Nanobody substitutions against a Eubacteriales helix-turn-helix domain

A methionine on one of the target's helices lies at the heart of this binding site, surrounded by side chains from the nanobody's framework and binding loops. The target is a helix-turn-helix domain from Eubacteriales.

Target sequence: MPNLKLKAERELKAVNQSEVAKYLGISPNTYWSKENGKTEFTISEAKKLAEYFGVSVMELFFNNLDNNKLTM

Starting nanobody: DVQLVESGGGLVQPGGSLRLSCAASGFTSTIIEMGWFRQAPGKEREFIGSIDVGSGRTFYAVSEKGRFTISRDNSKNTLYLQMNSLRPEDTAVYYCAADEDRGDLLASYWGQGTLVTVSS

Numbering is sequential along each chain and follows no antibody scheme. The methionine is target Met58, and both it and target Phe62 initially rest against nanobody Phe37 and Ala97. All structures and outcomes here are computed, so they are plausible estimates and not measurements. Each round alters the running best nanobody, and substitutions carry forward only where stated.

Round 1. Q: What happens when CDR1 takes the substitution Glu33 to Asp?
A: It is predicted to be tolerated, with no clear gain, so the starting design remains the running best. Asp keeps the contact with target Met58 and the hydrogen bond to its backbone, but loses the bond to target Ser56. Nanobody Ser50 gains contact with that methionine, while nanobody Asp101 loses its salt bridge to target Lys47. The shorter acid seems to do enough of the same job.

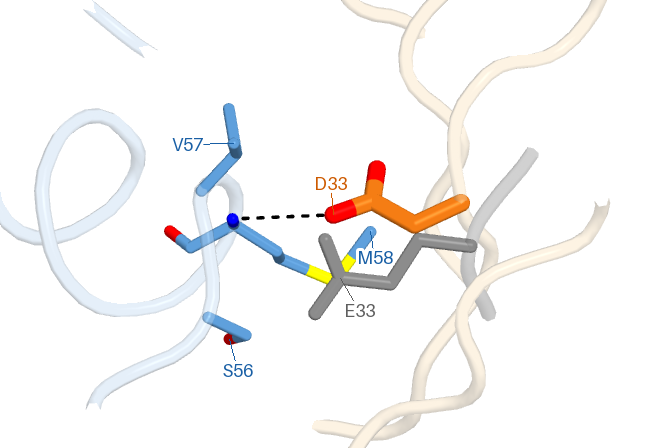
Glu33 to Asp, with the old side chain in gray, the new one in orange and target Ser56, Val57 and Met58 in blue. These views use one predicted model apiece and draw its polar contacts as dashes; only those that persist from model to model count as bonds in the text.

Round 2. Q: How does Asp99 to Leu in CDR3 fare?
A: Predicted affinity rises sharply, and Leu99 joins the running best. Asp lies against target Phe62, whereas Leu also reaches target Val57. Burying a charge beside nonpolar groups is costly, so a hydrocarbon side chain of similar shape probably suits this patch much better.

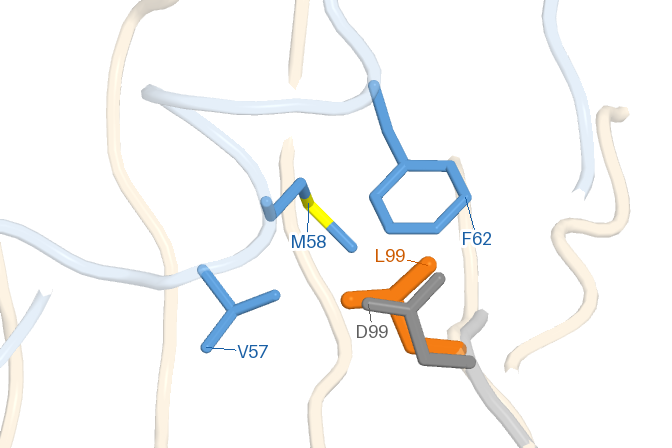
Asp99 to Leu beside target Val57, Met58 and Phe62.

Round 3. Q: What follows from Glu33 to Trp in CDR1?
A: It is predicted to weaken binding greatly. Glu hydrogen-bonds to target Ser56 and the backbone of target Met58, a role that a bulky indole is unlikely to fill. The variant cannot be placed reliably on the target, so its contacts are unknown.

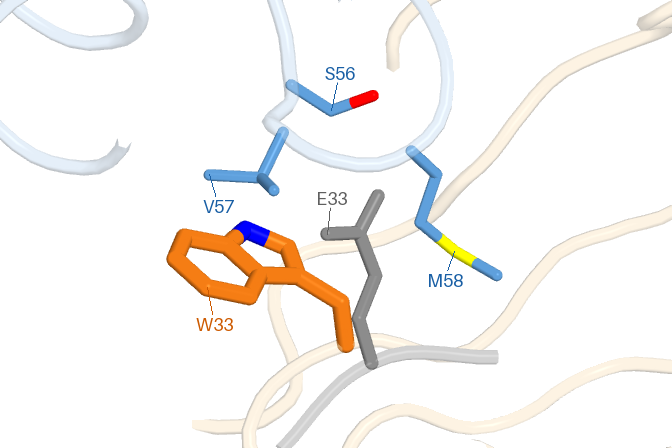
Glu33 to Trp with target Ser56, Val57 and Met58.

Round 4. Q: What if Glu33 to Thr is paired with Ser50 to Arg in CDR2?
A: The pair is predicted to be severely damaging. Both original side chains hydrogen-bond to target Ser56, and no dependable complex emerges for the variant. Thr may be too short and Arg too large to preserve that arrangement, but their effects cannot be separated.

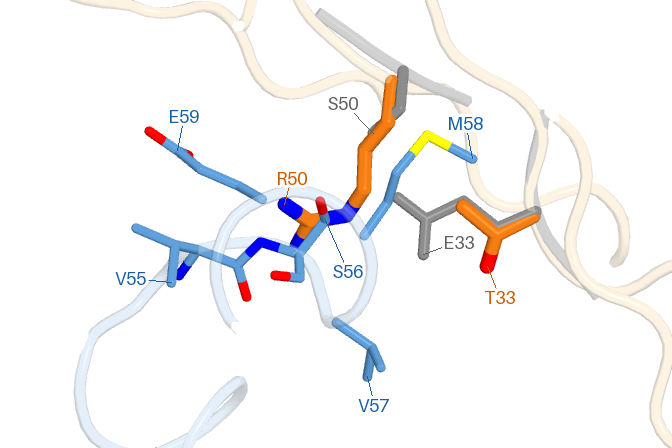
Glu33 to Thr and Ser50 to Arg, laid onto the earlier design's pose, with target Val55 through Glu59.

Round 5. Q: How does Glu33 to Tyr compare with the running best?
A: Predicted affinity falls steeply. The binding geometry becomes uncertain, but a hydroxyl on a rigid ring presumably cannot reproduce the carboxylate's bonds to target Ser56 and the nearby backbone.

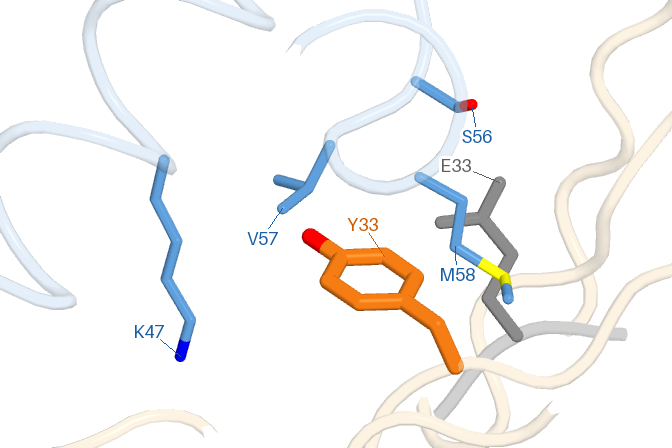
Glu33 to Tyr with target Lys47, Ser56, Val57 and Met58.

Round 6. Q: What does Leu99 to Arg do in CDR3?
A: It is predicted to weaken binding drastically. Leu nestles against target Val57 and Phe62, while the Arg variant has no trustworthy placement. With both Asp and Arg faring far worse than Leu, this patch appears to disfavor charge of either sign.

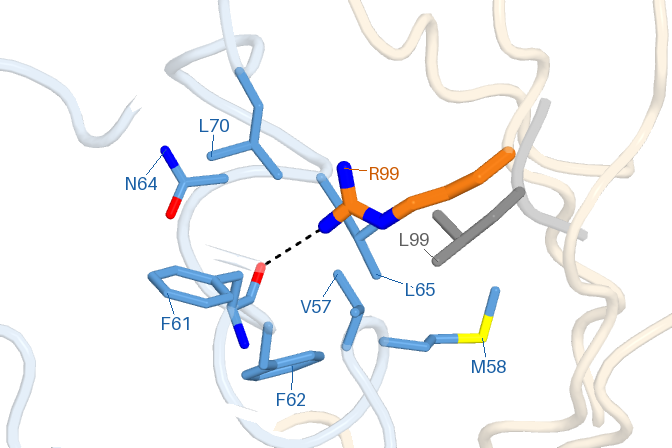
Leu99 to Arg among target residues including Val57, Met58, Phe61 and Phe62.

Round 7. Q: What is the effect of Glu33 to Phe?
A: It is predicted to be highly damaging. The modelled complex is too uncertain to inspect, but a Phe side chain cannot replace the hydrogen bonds to target Ser56 and Met58. Trp, Tyr and Phe all suffer where Asp is tolerated, suggesting a preference for an acid.

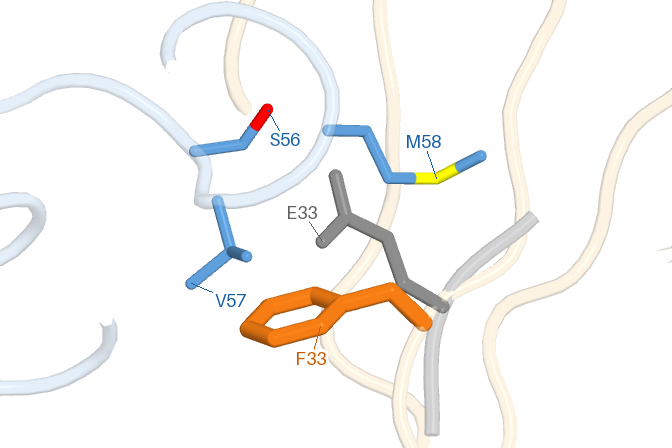
Glu33 to Phe near target Ser56, Val57 and Met58.

Round 8. Q: What comes of making Asp104 to Gly and Leu105 to Tyr together in CDR3?
A: The pair is predicted to strengthen binding, and both enter the running best. The nanobody shifts, and position 104 trades a backbone hydrogen bond with target Met72 for one with target Ile43. Leu105 only grazes target Ile43, Leu70 and Thr71, whereas Tyr lies along target Glu40, Phe41 and Thr42. Nanobody Ile32 and Asp101 now meet target Ile43, and nanobody Ser50 meets target Met58. The salt bridge to target Lys47 is lost, as is the backbone bond from nanobody Leu106 to target Leu70. Glycine's flexibility may let the loop present the broad Tyr ring, though neither substitution can be credited alone.

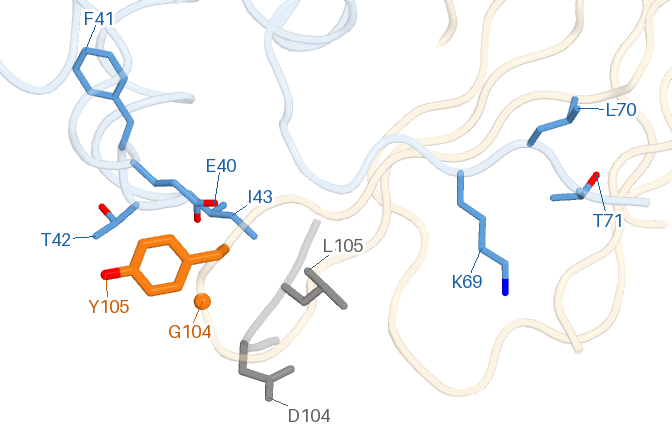
Asp104 to Gly and Leu105 to Tyr with target Glu40 through Ile43 and Lys69 through Thr71.

Round 9. Q: Next along CDR3, how does Leu106 to Tyr fare?
A: Predicted affinity falls. Leu sits among target Ile43, Val57, Phe61 and Leu65, while Tyr touches target Ile43 and Phe62. The salt bridge to target Lys47 returns, but nanobody Ser50 and Leu99 lose target Met58, and nanobody Tyr105 loses target Glu40. The ring probably fits this hydrophobic cluster poorly.

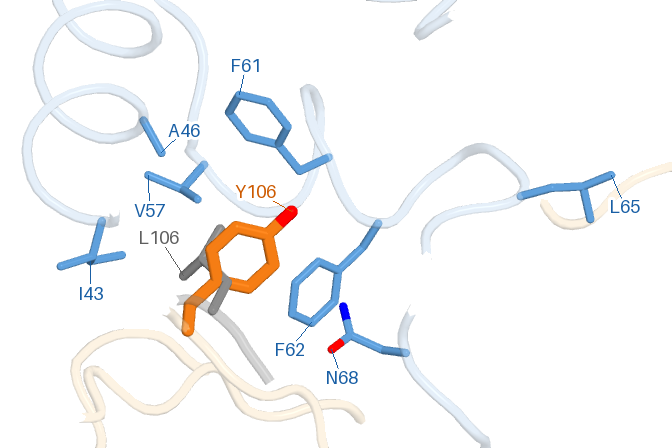
Leu106 to Tyr among target residues including Ile43, Val57, Phe61, Phe62 and Leu65.

Round 10. Q: What happens with Ala97 to Leu at the base of CDR3?
A: It is predicted to weaken binding. Either side chain touches target Met58 and Phe62, but with Leu the nanobody moves, and its Ile32, Leu99 and Leu106 part from target Ile43, Val57 and Phe61, respectively. The added bulk may act as a wedge.

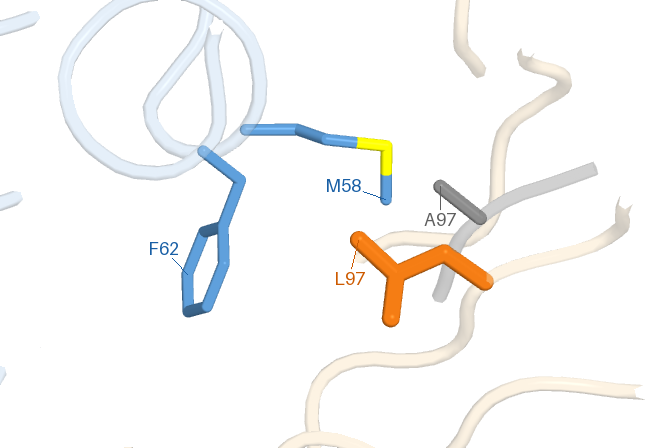
Ala97 to Leu beside target Met58 and Phe62.

Round 11. Q: And the adjacent substitution, Ala98 to Val?
A: Predicted affinity is essentially unchanged, and the running best keeps Ala. Both residues merely brush target Met58 and Phe62, which probably explains why a modest size increase matters little.

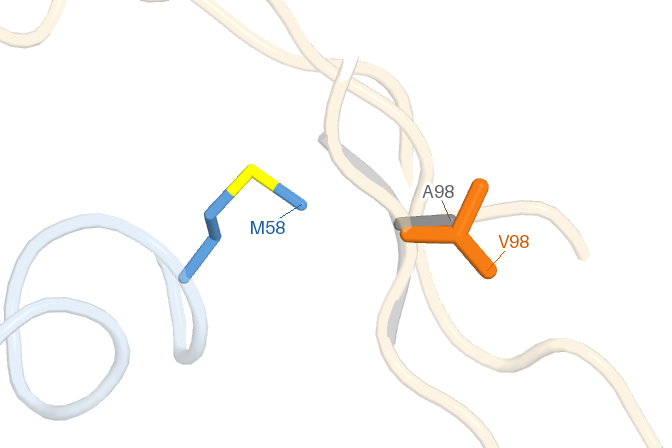
Ala98 to Val with target Met58.

Round 12. Q: What does Leu106 to Thr do in CDR3?
A: It is predicted to be damaging. Of leucine's hydrophobic partners, Thr retains only target Ile43. The complex rearranges, restoring the salt bridge to target Lys47 but separating nanobody Ile32 from target Ile43, and nanobody Ser50 and Ala97 from target Met58. Thr seems too small and polar for a space where Tyr seems too large.

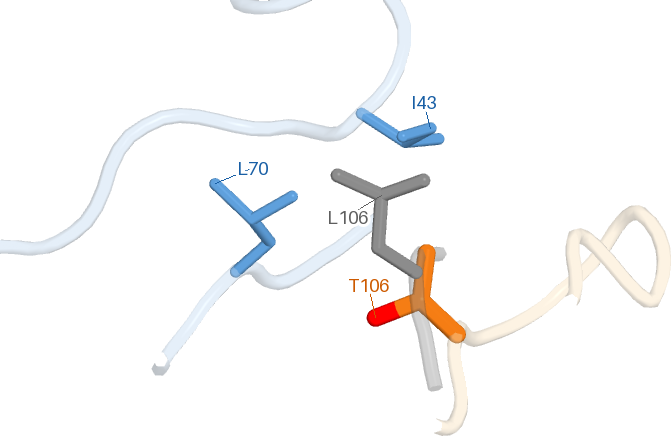
Leu106 to Thr, with the old binder laid onto the new pose, near target Ile43 and Leu70.

Round 13. Q: How does CDR3 respond to Gly104 to Tyr?
A: Predicted affinity falls sharply. The backbone hydrogen bond to target Ile43 gives way to a glancing contact. In the shifted complex, nanobody Tyr105 leaves target Glu40 and meets target Leu70, and nanobody Ile32 and Ser50 lose packing, although the salt bridge to target Lys47 reappears. Neither Asp nor Tyr makes glycine's backbone bond, so this loop shape may leave no room for a side chain.

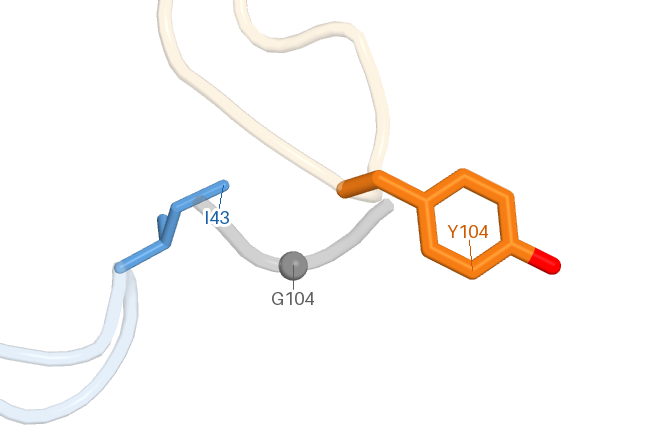
Gly104 to Tyr next to target Ile43.

Round 14. Q: What if CDR1 receives both Ile32 to Met and Gly35 to Met?
A: Together they are predicted to weaken binding greatly. Beforehand, Ile32 rests on target Ile43 and Gly35 just reaches target Met58. Afterwards, no reliable arrangement is found. Lost packing at 32 or crowding at 35 could each be responsible.

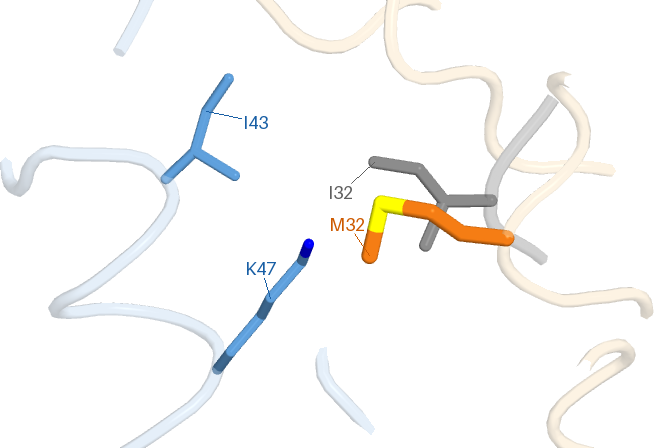
Ile32 to Met with target Ile43 and Lys47.

Round 15. Q: What does Gly35 to Tyr do by itself?
A: It is predicted to be severely damaging. Gly lies at the edge of contact with target Met58, so a large ring might crowd the methionine or the nanobody side chains around it. The variant's structure is too uncertain to confirm this.

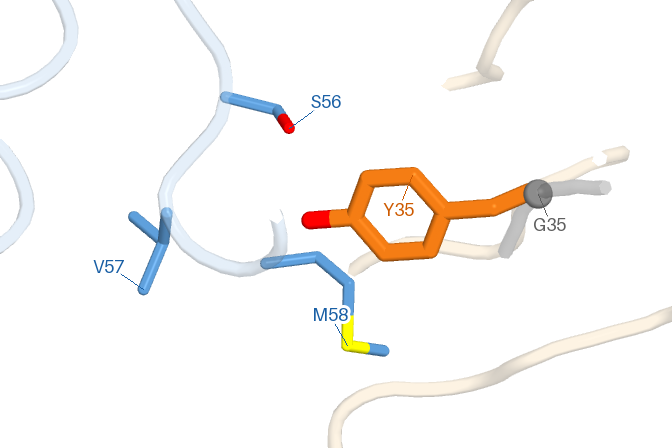
Gly35 to Tyr near target Ser56, Val57 and Met58.

Round 16. Q: With Gly104 and Tyr105 now in place, how does Glu33 to Trp fare?
A: It is predicted to weaken binding, though less drastically than in round 3. Trp touches target Val57 but gives up glutamate's hydrogen bonds to target Ser56 and the backbone of target Val57 and Met58. Nanobody Ser50 also loses its bond to that serine, and nanobody Leu106 withdraws from target Val57 and Phe61. Nonpolar contact apparently cannot repay the lost polar network.

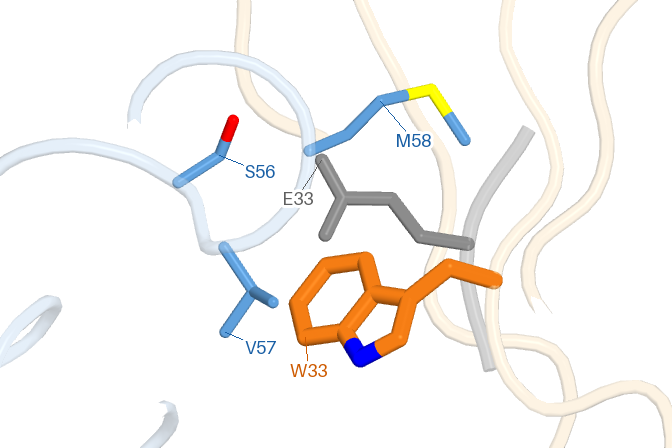
Glu33 to Trp alongside target Ser56, Val57 and Met58.

Round 17. Q: What results from combining Gly35 to Tyr in CDR1 with Leu106 to Met in CDR3?
A: Predicted affinity falls a long way. Without a credible complex, it is unclear whether Met keeps leucine's contacts with target Ile43, Val57, Phe61 and Leu65. Tyr35 alone causes a large predicted loss, so this round says little about Met106.

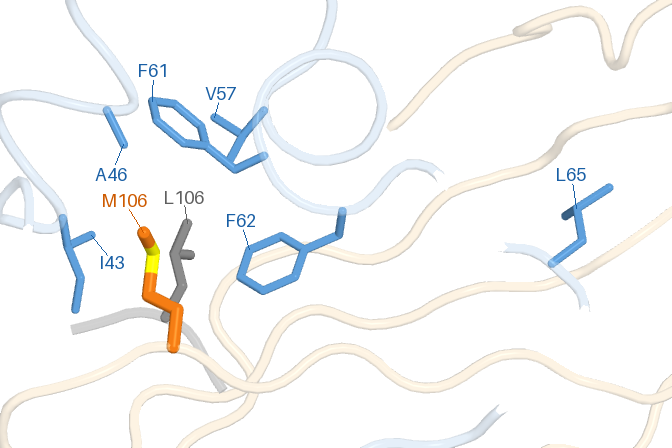
Leu106 to Met among target residues including Ile43, Val57, Phe61 and Leu65.

Round 18. Q: What is the effect of Asp101 to Tyr in CDR3?
A: It is predicted to be highly damaging. Both residues contact target Ile43, so the local contact does not explain the loss. The cause may be the accompanying shift, which costs nanobody Glu33 its bond to the backbone of target Val57 and pulls nanobody Ile32 and Ser50 off target Ile43 and Met58, respectively.

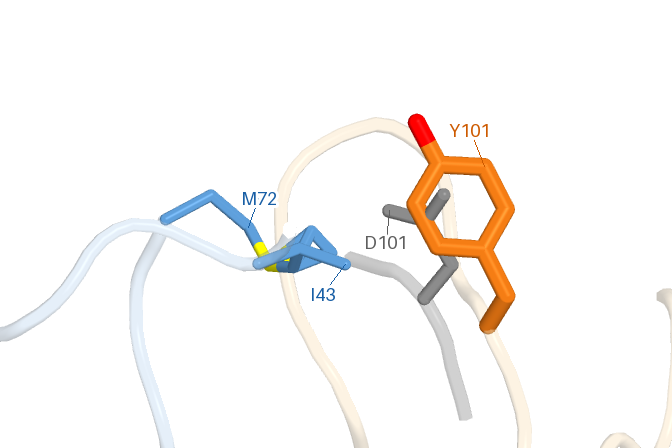
Asp101 to Tyr with target Ile43 and Met72.

Round 19. Q: What follows from Ser108 to Gly, late in CDR3?
A: It is predicted to be advantageous, and Gly108 joins the running best. Ser touches target Phe62, Leu65 and Asn68 and hydrogen-bonds to the asparagine. Gly keeps only the existing backbone bond to target Lys69. The contacts do not explain the gain, although extra flexibility might let the two backbones pair with less strain.

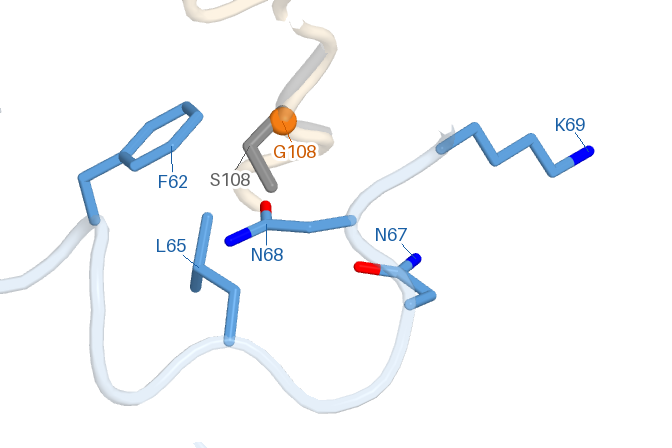
Ser108 to Gly with target Phe62, Leu65, Asn67, Asn68 and Lys69.

The best design overall carries Asp99 to Leu, Asp104 to Gly, Leu105 to Tyr and Ser108 to Gly. It is predicted to bind far more strongly than the start, and its interface is modelled with confidence.

Final nanobody: DVQLVESGGGLVQPGGSLRLSCAASGFTSTIIEMGWFRQAPGKEREFIGSIDVGSGRTFYAVSEKGRFTISRDNSKNTLYLQMNSLRPEDTAVYYCAALEDRGGYLAGYWGQGTLVTVSS

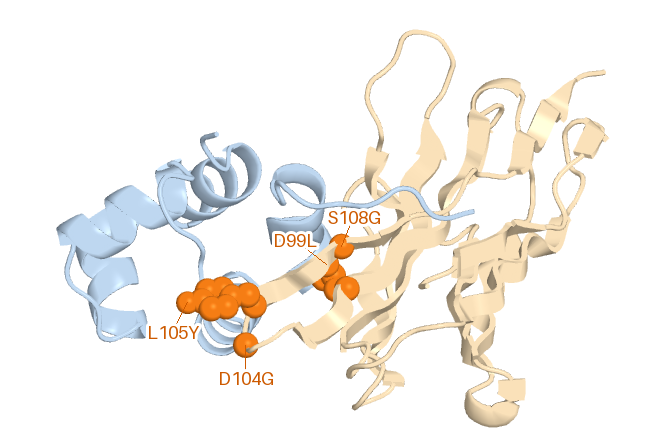
The whole final complex, with the target in pale blue, the nanobody in pale orange and the side chains that differ from the start as orange spheres.

The predictions favor a binder that covers the target's hydrophobic patch with closely fitted nonpolar side chains. Nanobody Phe37, Ala97 and Leu99 surround target Met58 and Phe62, supported by framework Phe47 and Trp110. Nanobody Leu106 sits among target Ile43, Val57, Phe61 and Leu65. Beside this patch, an acid is favored at nanobody position 33, where Glu bonds to the target backbone and joins nanobody Ser50 in holding target Ser56.

In CDR3, the predictions favor Gly104 together with Tyr105 against target Glu40 through Ile43, and Gly108 where the backbone pairs with target Lys69. They argue against a charge at nanobody position 99, aromatic rings at 33, Tyr at 35, 101 or 104, Leu at 97, and Tyr or Thr at 106. The salt bridge to target Lys47 appears dispensable, and not worth recovering at the expense of hydrophobic fit.